Mutating a nanobody against a Spiribacter glutaredoxin family protein

The target is a glutaredoxin family protein from Spiribacter sp. 2438.

Target sequence: MKVMHFYTTEGCRLCDEALQWVIPIMERLSVKLEVIEIMDEASLEKAYGERIPVLAWSHGAESLDWPFDRAAVYRFGMHS

Starting nanobody, numbered sequentially along the chain: EVQLVESGGGLVQPGGSLRLSCTASGMIYRILYIGWYRQAPGNQRELAATINSSGVTDYADSVKGRFTISRDKNTVYLQMNSLKPEDTAVYYCHLAELLHGGTTYKYWGQGTQVTVSS

Modelled complex:
Amino acid sequence: MKVMHFYTTEGCRLCDEALQWVIPIMERLSVKLEVIEIMDEASLEKAYGERIPVLAWSHGAESLDWPFDRAAVYRFGMHS
Amino acid sequence: EVQLVESGGGLVQPGGSLRLSCTASGMIYRILYIGWYRQAPGNQRELAATINSSGVTDYADSVKGRFTISRDKNTVYLQMNSLKPEDTAVYYCHLAELLHGGTTYKYWGQGTQVTVSS
Repeated sequence: MKVMHFYTTEGCRLCDEALQWVIPIMERLSVKLEVIEIMDEASLEKAYGERIPVLAWSHGAESLDWPFDRAAVYRFGMHS
Repeated sequence: EVQLVESGGGLVQPGGSLRLSCTASGMIYRILYIGWYRQAPGNQRELAATINSSGVTDYADSVKGRFTISRDKNTVYLQMNSLKPEDTAVYYCHLAELLHGGTTYKYWGQGTQVTVSS
């Protein structure tokens, strides 16, 4: 099953604001979304710590880095 | 378990106003946002307005300037002004919760009918 990951950390207001409108888009596209706390693992913090918020498919290397808008999120969610 | 109870729907004439309310109860770990979706007959449920835990609001383009979302603790209000026939829909209170492990969980109210008609 394909899962979209949203990489974030607690206290990232920019991430929280983006997530507020990203969740409805993923629901409209019928894409399962998991919110990943990067501080839980050192490898995630190293990979994403200066890049969050980031969207990425669980099954590939492709990611959508900030800044992104609604259209970019729609396109990314539609074209895995 | 989280329960959402909404009220305030009804029948109004075009140009009229309604105020919806939604009270969330139960144990909530982390609220991402709370707000309103609406569903007109034959259409998909669409976002109308949300407010996050920091008070940041988000609106569908179709309601901007006419609808105002606000929050007082566990109660969220949607002030709907300058109502149009195309605003006719069932309005659902909606809460997105972040669970441990990163799963988002979504709660829906029963819905309240808003009808804008002359």

All structures and binding effects here are computed predictions, not measurements.

1. A96V changes a CDR3 alanine that has no steady contact with the target. The variant is predicted to bind more strongly than the starting nanobody and becomes the reference. Val96 grazes target Ile23. Binder Leu32 gains packing against target Asp16 and binder Tyr37 a hydrogen bond to target Glu27, while binder Gly102 loses its backbone hydrogen bond with target Val35. The extra bulk may help by shifting how the binder sits.

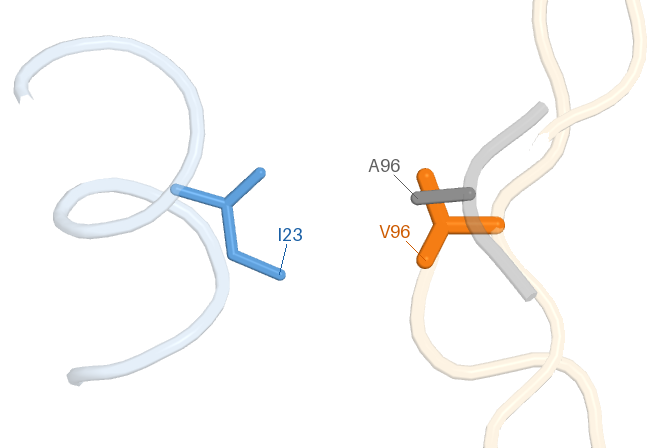
A96V beside target Ile23, with the old side chain gray, the new one orange and the target blue. Here and below, any dashes link polar atoms that lie close in one sampled model; the discussion ignores those that don't recur across predictions.

2. I51K puts a charge in CDR2, where isoleucine lightly touches target Gln20. With I51K, the binder is expected to bind far less avidly, and the reference stays. No reliable pose emerges. This position usually faces a nanobody's core, so lysine may disturb the support beneath CDR2.

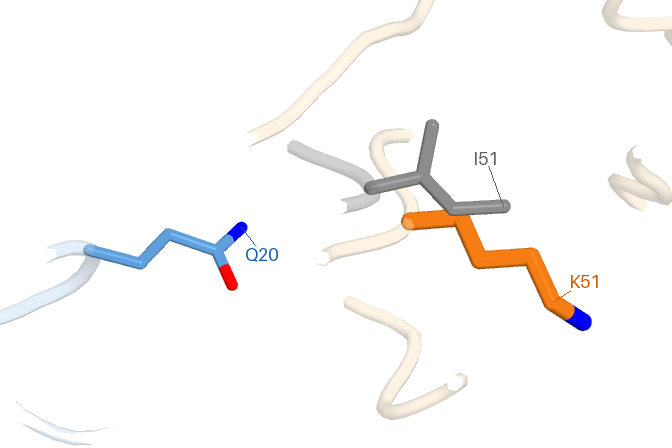
I51K with target Gln20.

3. H100L replaces a CDR3 histidine that hydrogen-bonds to target Glu10. The prediction places it far below the reference, with no trustworthy bound arrangement. Leucine's side chain cannot form that bond, which may help position the loop in this reference.

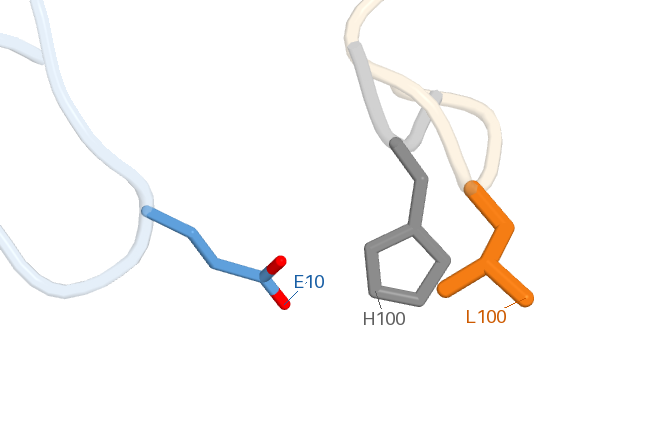
H100L laid onto the reference pose, with target Glu10.

4. S54Y enlarges a CDR2 serine that only just reaches target Arg13. The variant is predicted to bind far more strongly and becomes the reference. Tyr54 packs against target Arg13 and Asp16 and hydrogen-bonds to the latter. Its ring probably covers helix surface that serine is too short to use.

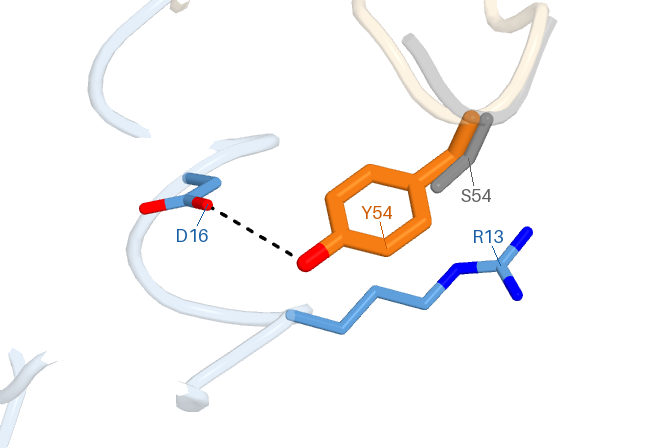
S54Y with target Arg13 and Asp16.

5. T103A trims a CDR3 threonine in marginal contact with target Val35. With T103A, the binder is expected to bind less avidly, so the mutation is dropped. Ala103 makes the same faint contact, leaving the loss unexplained.

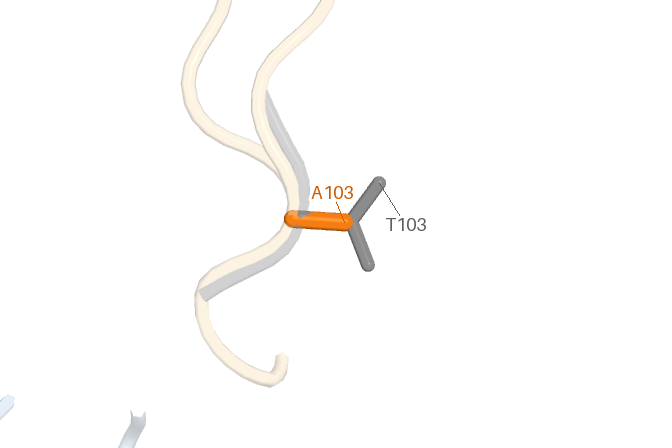
T103A, with no target residue near enough to draw.

6. G101A adds a methyl group to a CDR3 glycine whose backbone hydrogen-bonds to that of target Glu37. Modelling places the candidate below the reference. Ala101 loses that bond and merely brushes target Val35, and binder Tyr29 loses a hydrogen bond to target Glu10. Glycine may permit a backbone shape that the pairing needs.

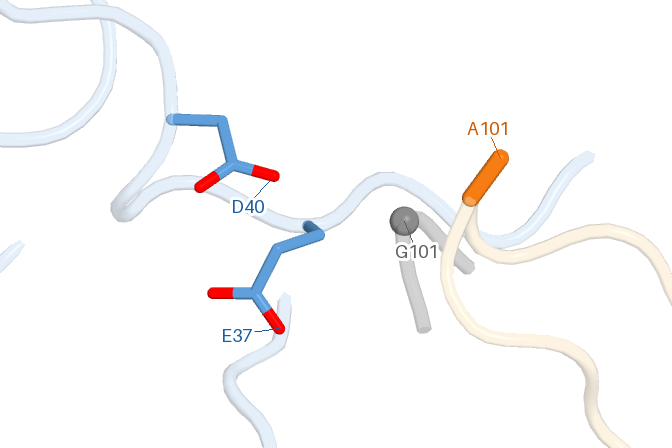
G101A with target Glu37 and Asp40.

7. T104V swaps a hydroxyl for a methyl on a CDR3 residue resting against target Val35. The variant is predicted to bind about as strongly, and the reference stays. Val104 keeps the contact, suggesting that the shared branched shape matters more than the hydroxyl.

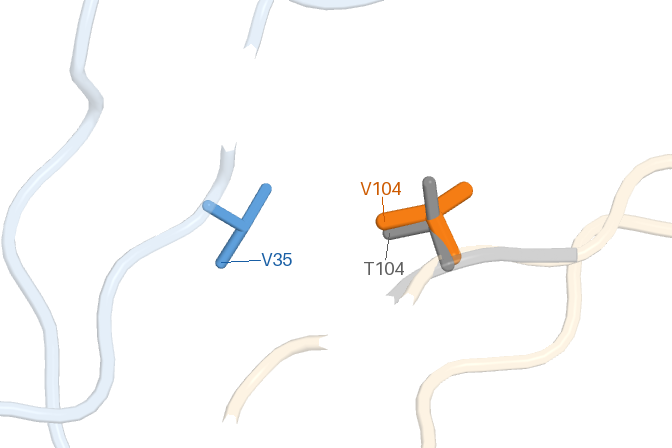
T104V with target Val35.

8. V56T alters a CDR2 valine that packs against target Glu17 and makes a backbone hydrogen bond to target Gln20. With V56T, the binder is expected to bind much as before, so the reference is unchanged. Thr56 keeps both contacts and adds a hydrogen bond to target Glu17. That bond may only repay the cost of taking water away from the two polar groups.

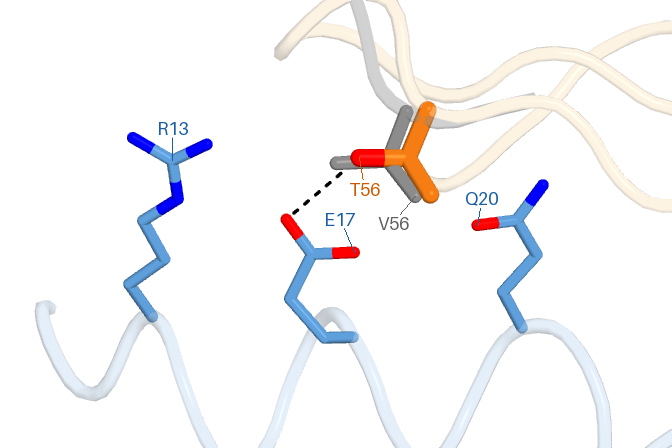
V56T with target Arg13, Glu17 and Gln20.

9. V56T/D58I/T104V combines the previous two mutations, at residues touching target Glu17, Gln20 and Val35, with replacement of CDR2 Asp58, which forms a salt bridge with target Arg70. The prediction places this candidate above the reference, and all three mutations carry forward. Ile58 trades the salt bridge for packing against target Gln20 and Trp21, Thr56 again bonds to target Glu17, and Val104 moves onto target Ile23. Binder Thr50 and Gly102 gain backbone hydrogen bonds to target Gln20 and Val35, respectively, and binder Lys106 settles against target Glu27. Binder Tyr29, Leu32 and Tyr37 lose their respective contacts with target Glu10, Asp16 and Glu27. Since the other two mutations are neutral alone, nonpolar packing by Ile58 is a plausible contributor, but the gain may depend on the combination.

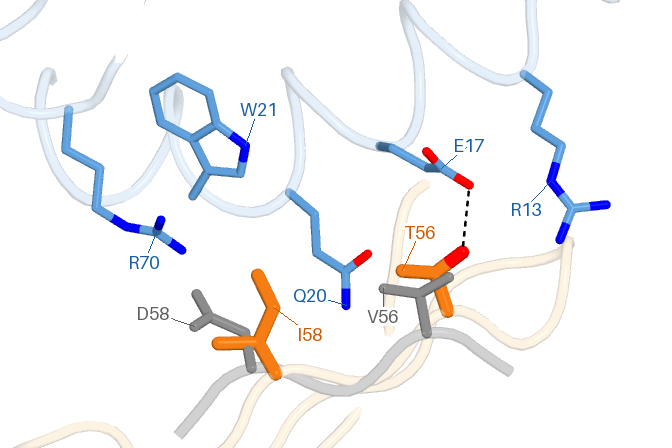
V56T and D58I with target Arg13, Glu17, Gln20, Trp21 and Arg70.

10. T57A shortens a CDR2 threonine that skims target Gln20. The variant is predicted to bind about as strongly and is not kept. Ala57 has no steady contact, and binder Thr50 loses its backbone bond to target Gln20. Neither interaction seems to contribute much.

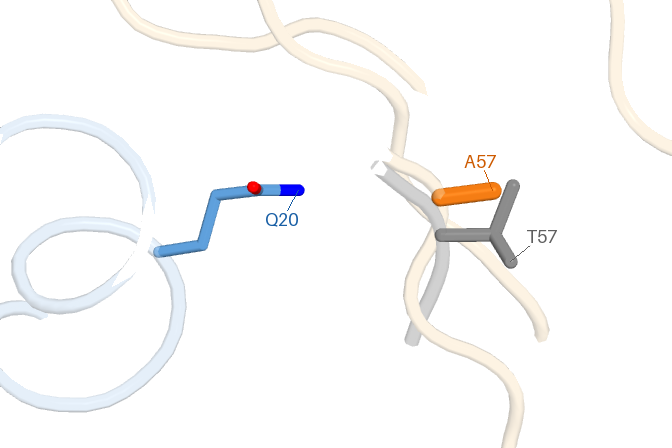
T57A with target Gln20.

11. I34M changes a CDR1 isoleucine with no lasting target contact. With I34M, the binder is expected to bind much as before, and the reference stays. Met34 also stays off the target, and probably just stands in for another nonpolar side chain within the fold.

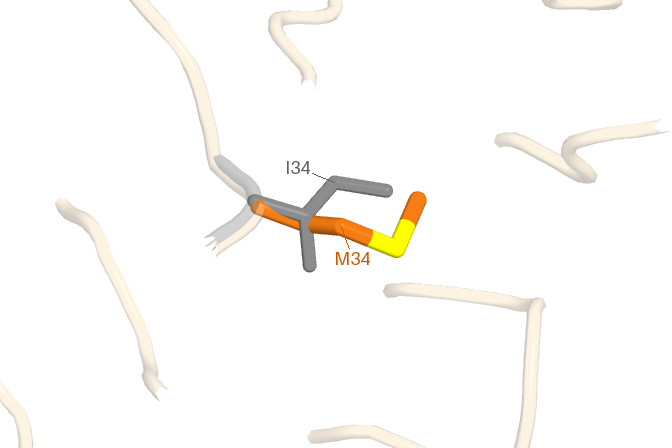
I34M, with no target residue near enough to draw.

12. I58S replaces the CDR2 isoleucine lying against target Gln20 and Trp21. Modelling places the candidate below the reference. Ser58 loses target Trp21 and scarcely reaches Gln20, and binder Thr50 loses its backbone bond to that glutamine. T57A gives up the same bond without evident cost, so the missing nonpolar packing is the likelier cause.

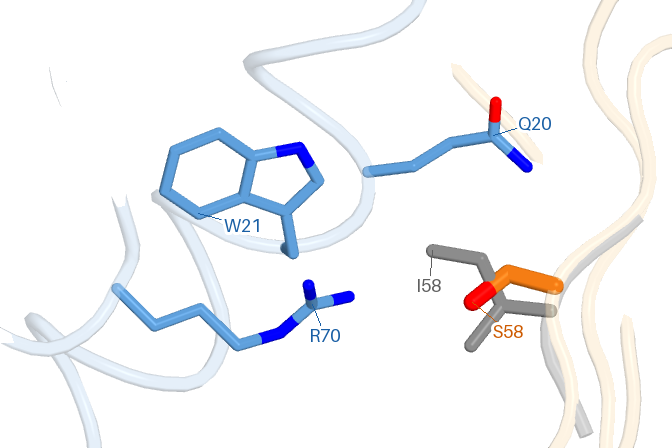
I58S with target Gln20, Trp21 and Arg70.

13. Y29N/T57A/H100R changes one residue in each CDR. In this reference, Thr57 grazes target Gln20, while Tyr29 and His100 have no steady target contact. The variant is predicted to bind about as strongly and is not kept. None of the new residues engages the target, and binder Thr50 again loses its backbone bond. The contrast with H100L may arise because His100 no longer bonds to target Glu10, though a different replacement and two accompanying mutations cloud the comparison.

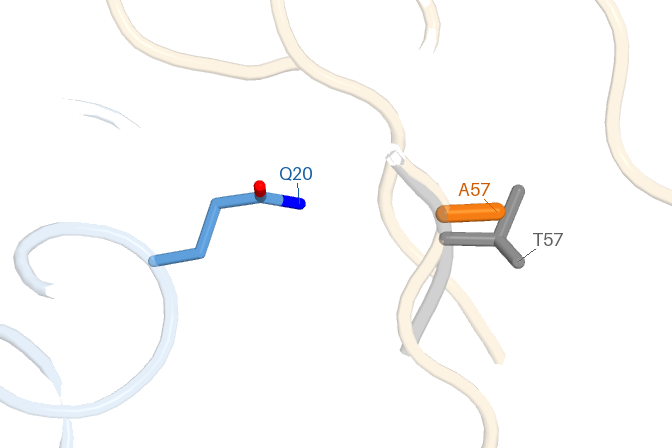
The T57A site of this candidate, with target Gln20.

14. Y33S removes a CDR1 ring that packs against target Gln20 and Ile23. With Y33S, the binder is expected to bind far less avidly, and the reference stays. Ser33 retains only a glancing contact with target Gln20, and binder Val104 comes off target Ile23. The small side chain probably leaves a gap in the middle of the interface.

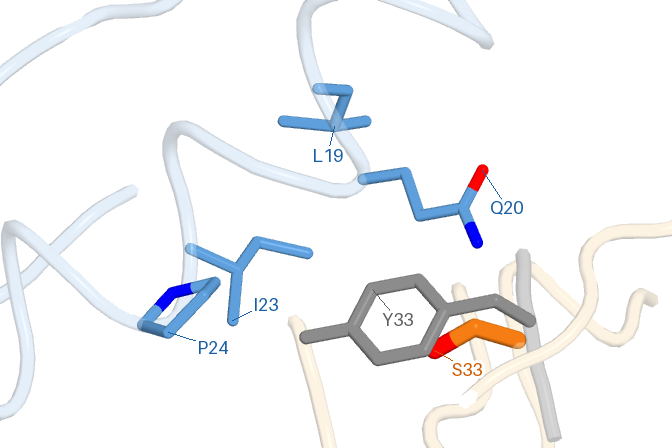
Y33S with target Leu19, Gln20, Ile23 and Pro24.

15. R30G removes the CDR1 side chain that forms a salt bridge with target Asp16. The prediction places it about level with the reference, which stays. Gly30 has no steady contact, but binder Leu32 packs against target Asp16, binder Tyr54 regains a hydrogen bond to it, and binder Asn52 bonds to target Glu17. In CDR3, Gly102 loses its bond to target Val35, and Val104 and Lys106 lose packing against target Ile23 and Glu27. These gains and losses may roughly cancel.

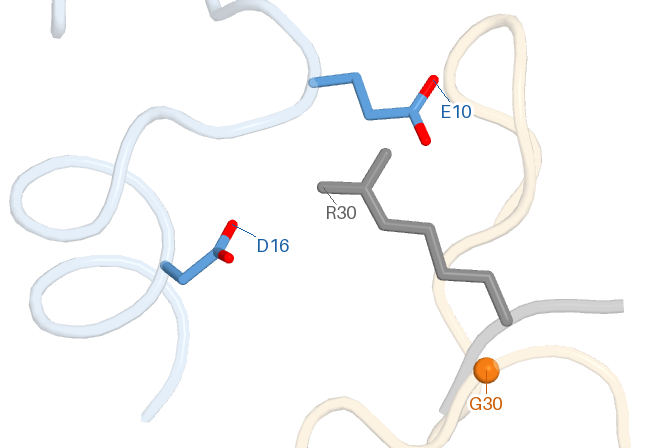
R30G with target Glu10 and Asp16.

16. Y33W enlarges the CDR1 ring that sits against target Gln20 and Ile23. The variant is predicted to bind far less strongly and is dropped. Trp33 still meets target Gln20 but loses Ile23, and binder Thr50 loses its backbone bond. Taken with Y33S, this suggests that the site depends on tyrosine's particular fit, which a bigger aromatic ring does not reproduce.

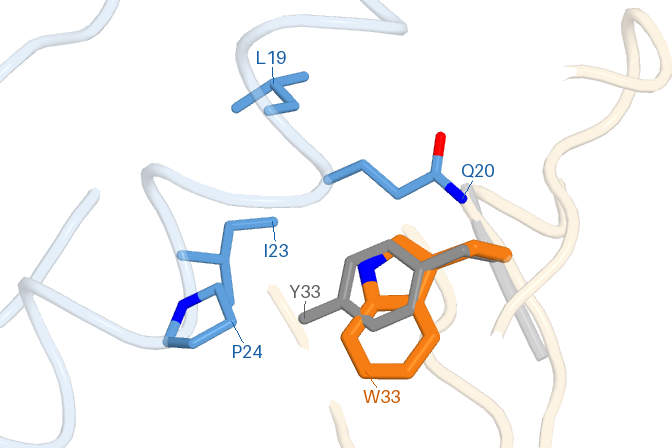
Y33W with target Leu19, Gln20, Ile23 and Pro24.

17. L32I moves the branch point of a CDR1 side chain packed against target Leu19. With L32I, the binder is expected to bind less avidly, and the reference stays. Ile32 reaches target Ile23 as well as Leu19, binder Tyr33 adds target Pro24, and binder Thr50 loses its backbone bond. The contacts do not readily explain the decline; branching next to the backbone may strain the loop.

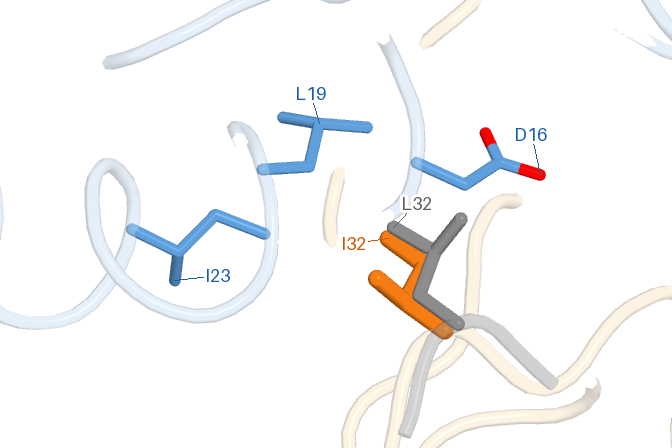
L32I with target Asp16, Leu19 and Ile23.

18. G101N adds a polar side chain to the CDR3 glycine, which now only brushes target Val35. Modelling places the candidate about level with the reference, and it is not kept. Asn101 makes no steady contact. Unlike G101A, this mutation has no backbone bond with target Glu37 to break, which may explain the tolerance.

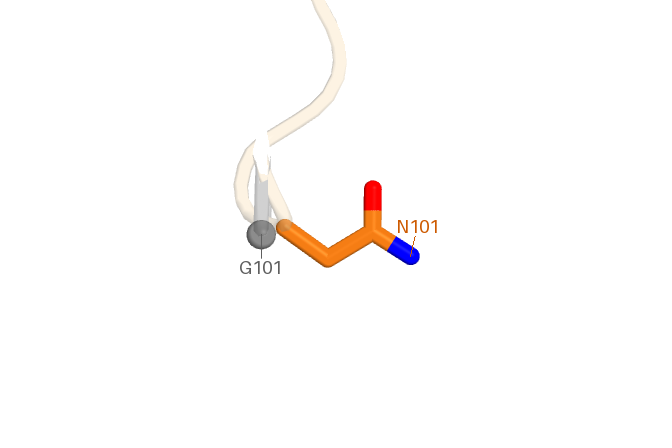
G101N, with no target residue near enough to draw.

The best design is candidate 9, carrying S54Y/V56T/D58I/A96V/T104V. It is predicted to bind far more strongly than the starting nanobody, and its interface is modelled with confidence.

Final sequence: EVQLVESGGGLVQPGGSLRLSCTASGMIYRILYIGWYRQAPGNQRELAATINSYGTTIYADSVKGRFTISRDKNTVYLQMNSLKPEDTAVYYCHLVELLHGGTVYKYWGQGTQVTVSS

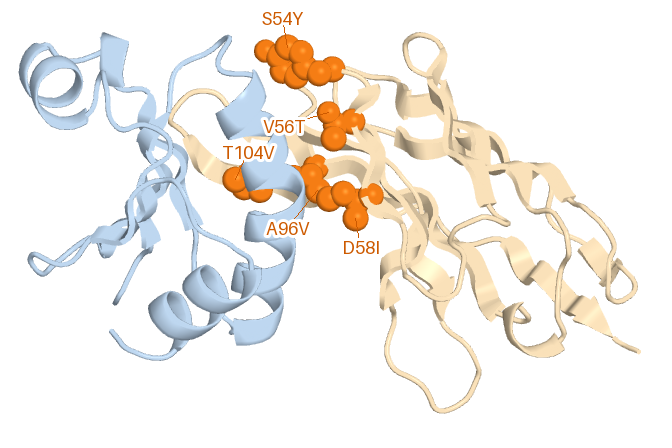
The final complex, with the target pale blue, the binder pale orange and side chains that differ from the start as orange spheres.

The predictions favor a binder that covers the target's helical surface from Arg13 to Glu27 with closely fitting side chains. They favor tyrosine at binder position 54, against target Arg13 and Asp16, and at 33, against target Gln20 and Ile23. Nonpolar side chains fill in around them: binder Leu32 on target Leu19, Ile58 on target Gln20 and Trp21, and Val96 near target Ile23. Binder Thr50, Asn52 and the backbone of Thr56 hydrogen-bond to target Gln20. CDR3 extends the interface, with Leu98 and Gly102 at target Val35, Val104 at target Ile23, and Lys106 in a salt bridge with target Glu27.

The predictions disfavor serine or tryptophan at binder position 33, serine at 58, isoleucine at 32, lysine at 51 and alanine at 103. They also disfavor leucine at 100 and alanine at 101 where the original residues hydrogen-bond to the target. The salt bridges to target Asp16 and Arg70 appear replaceable when other contacts compensate, and an added hydrogen bond or packing contact does not by itself ensure stronger predicted binding.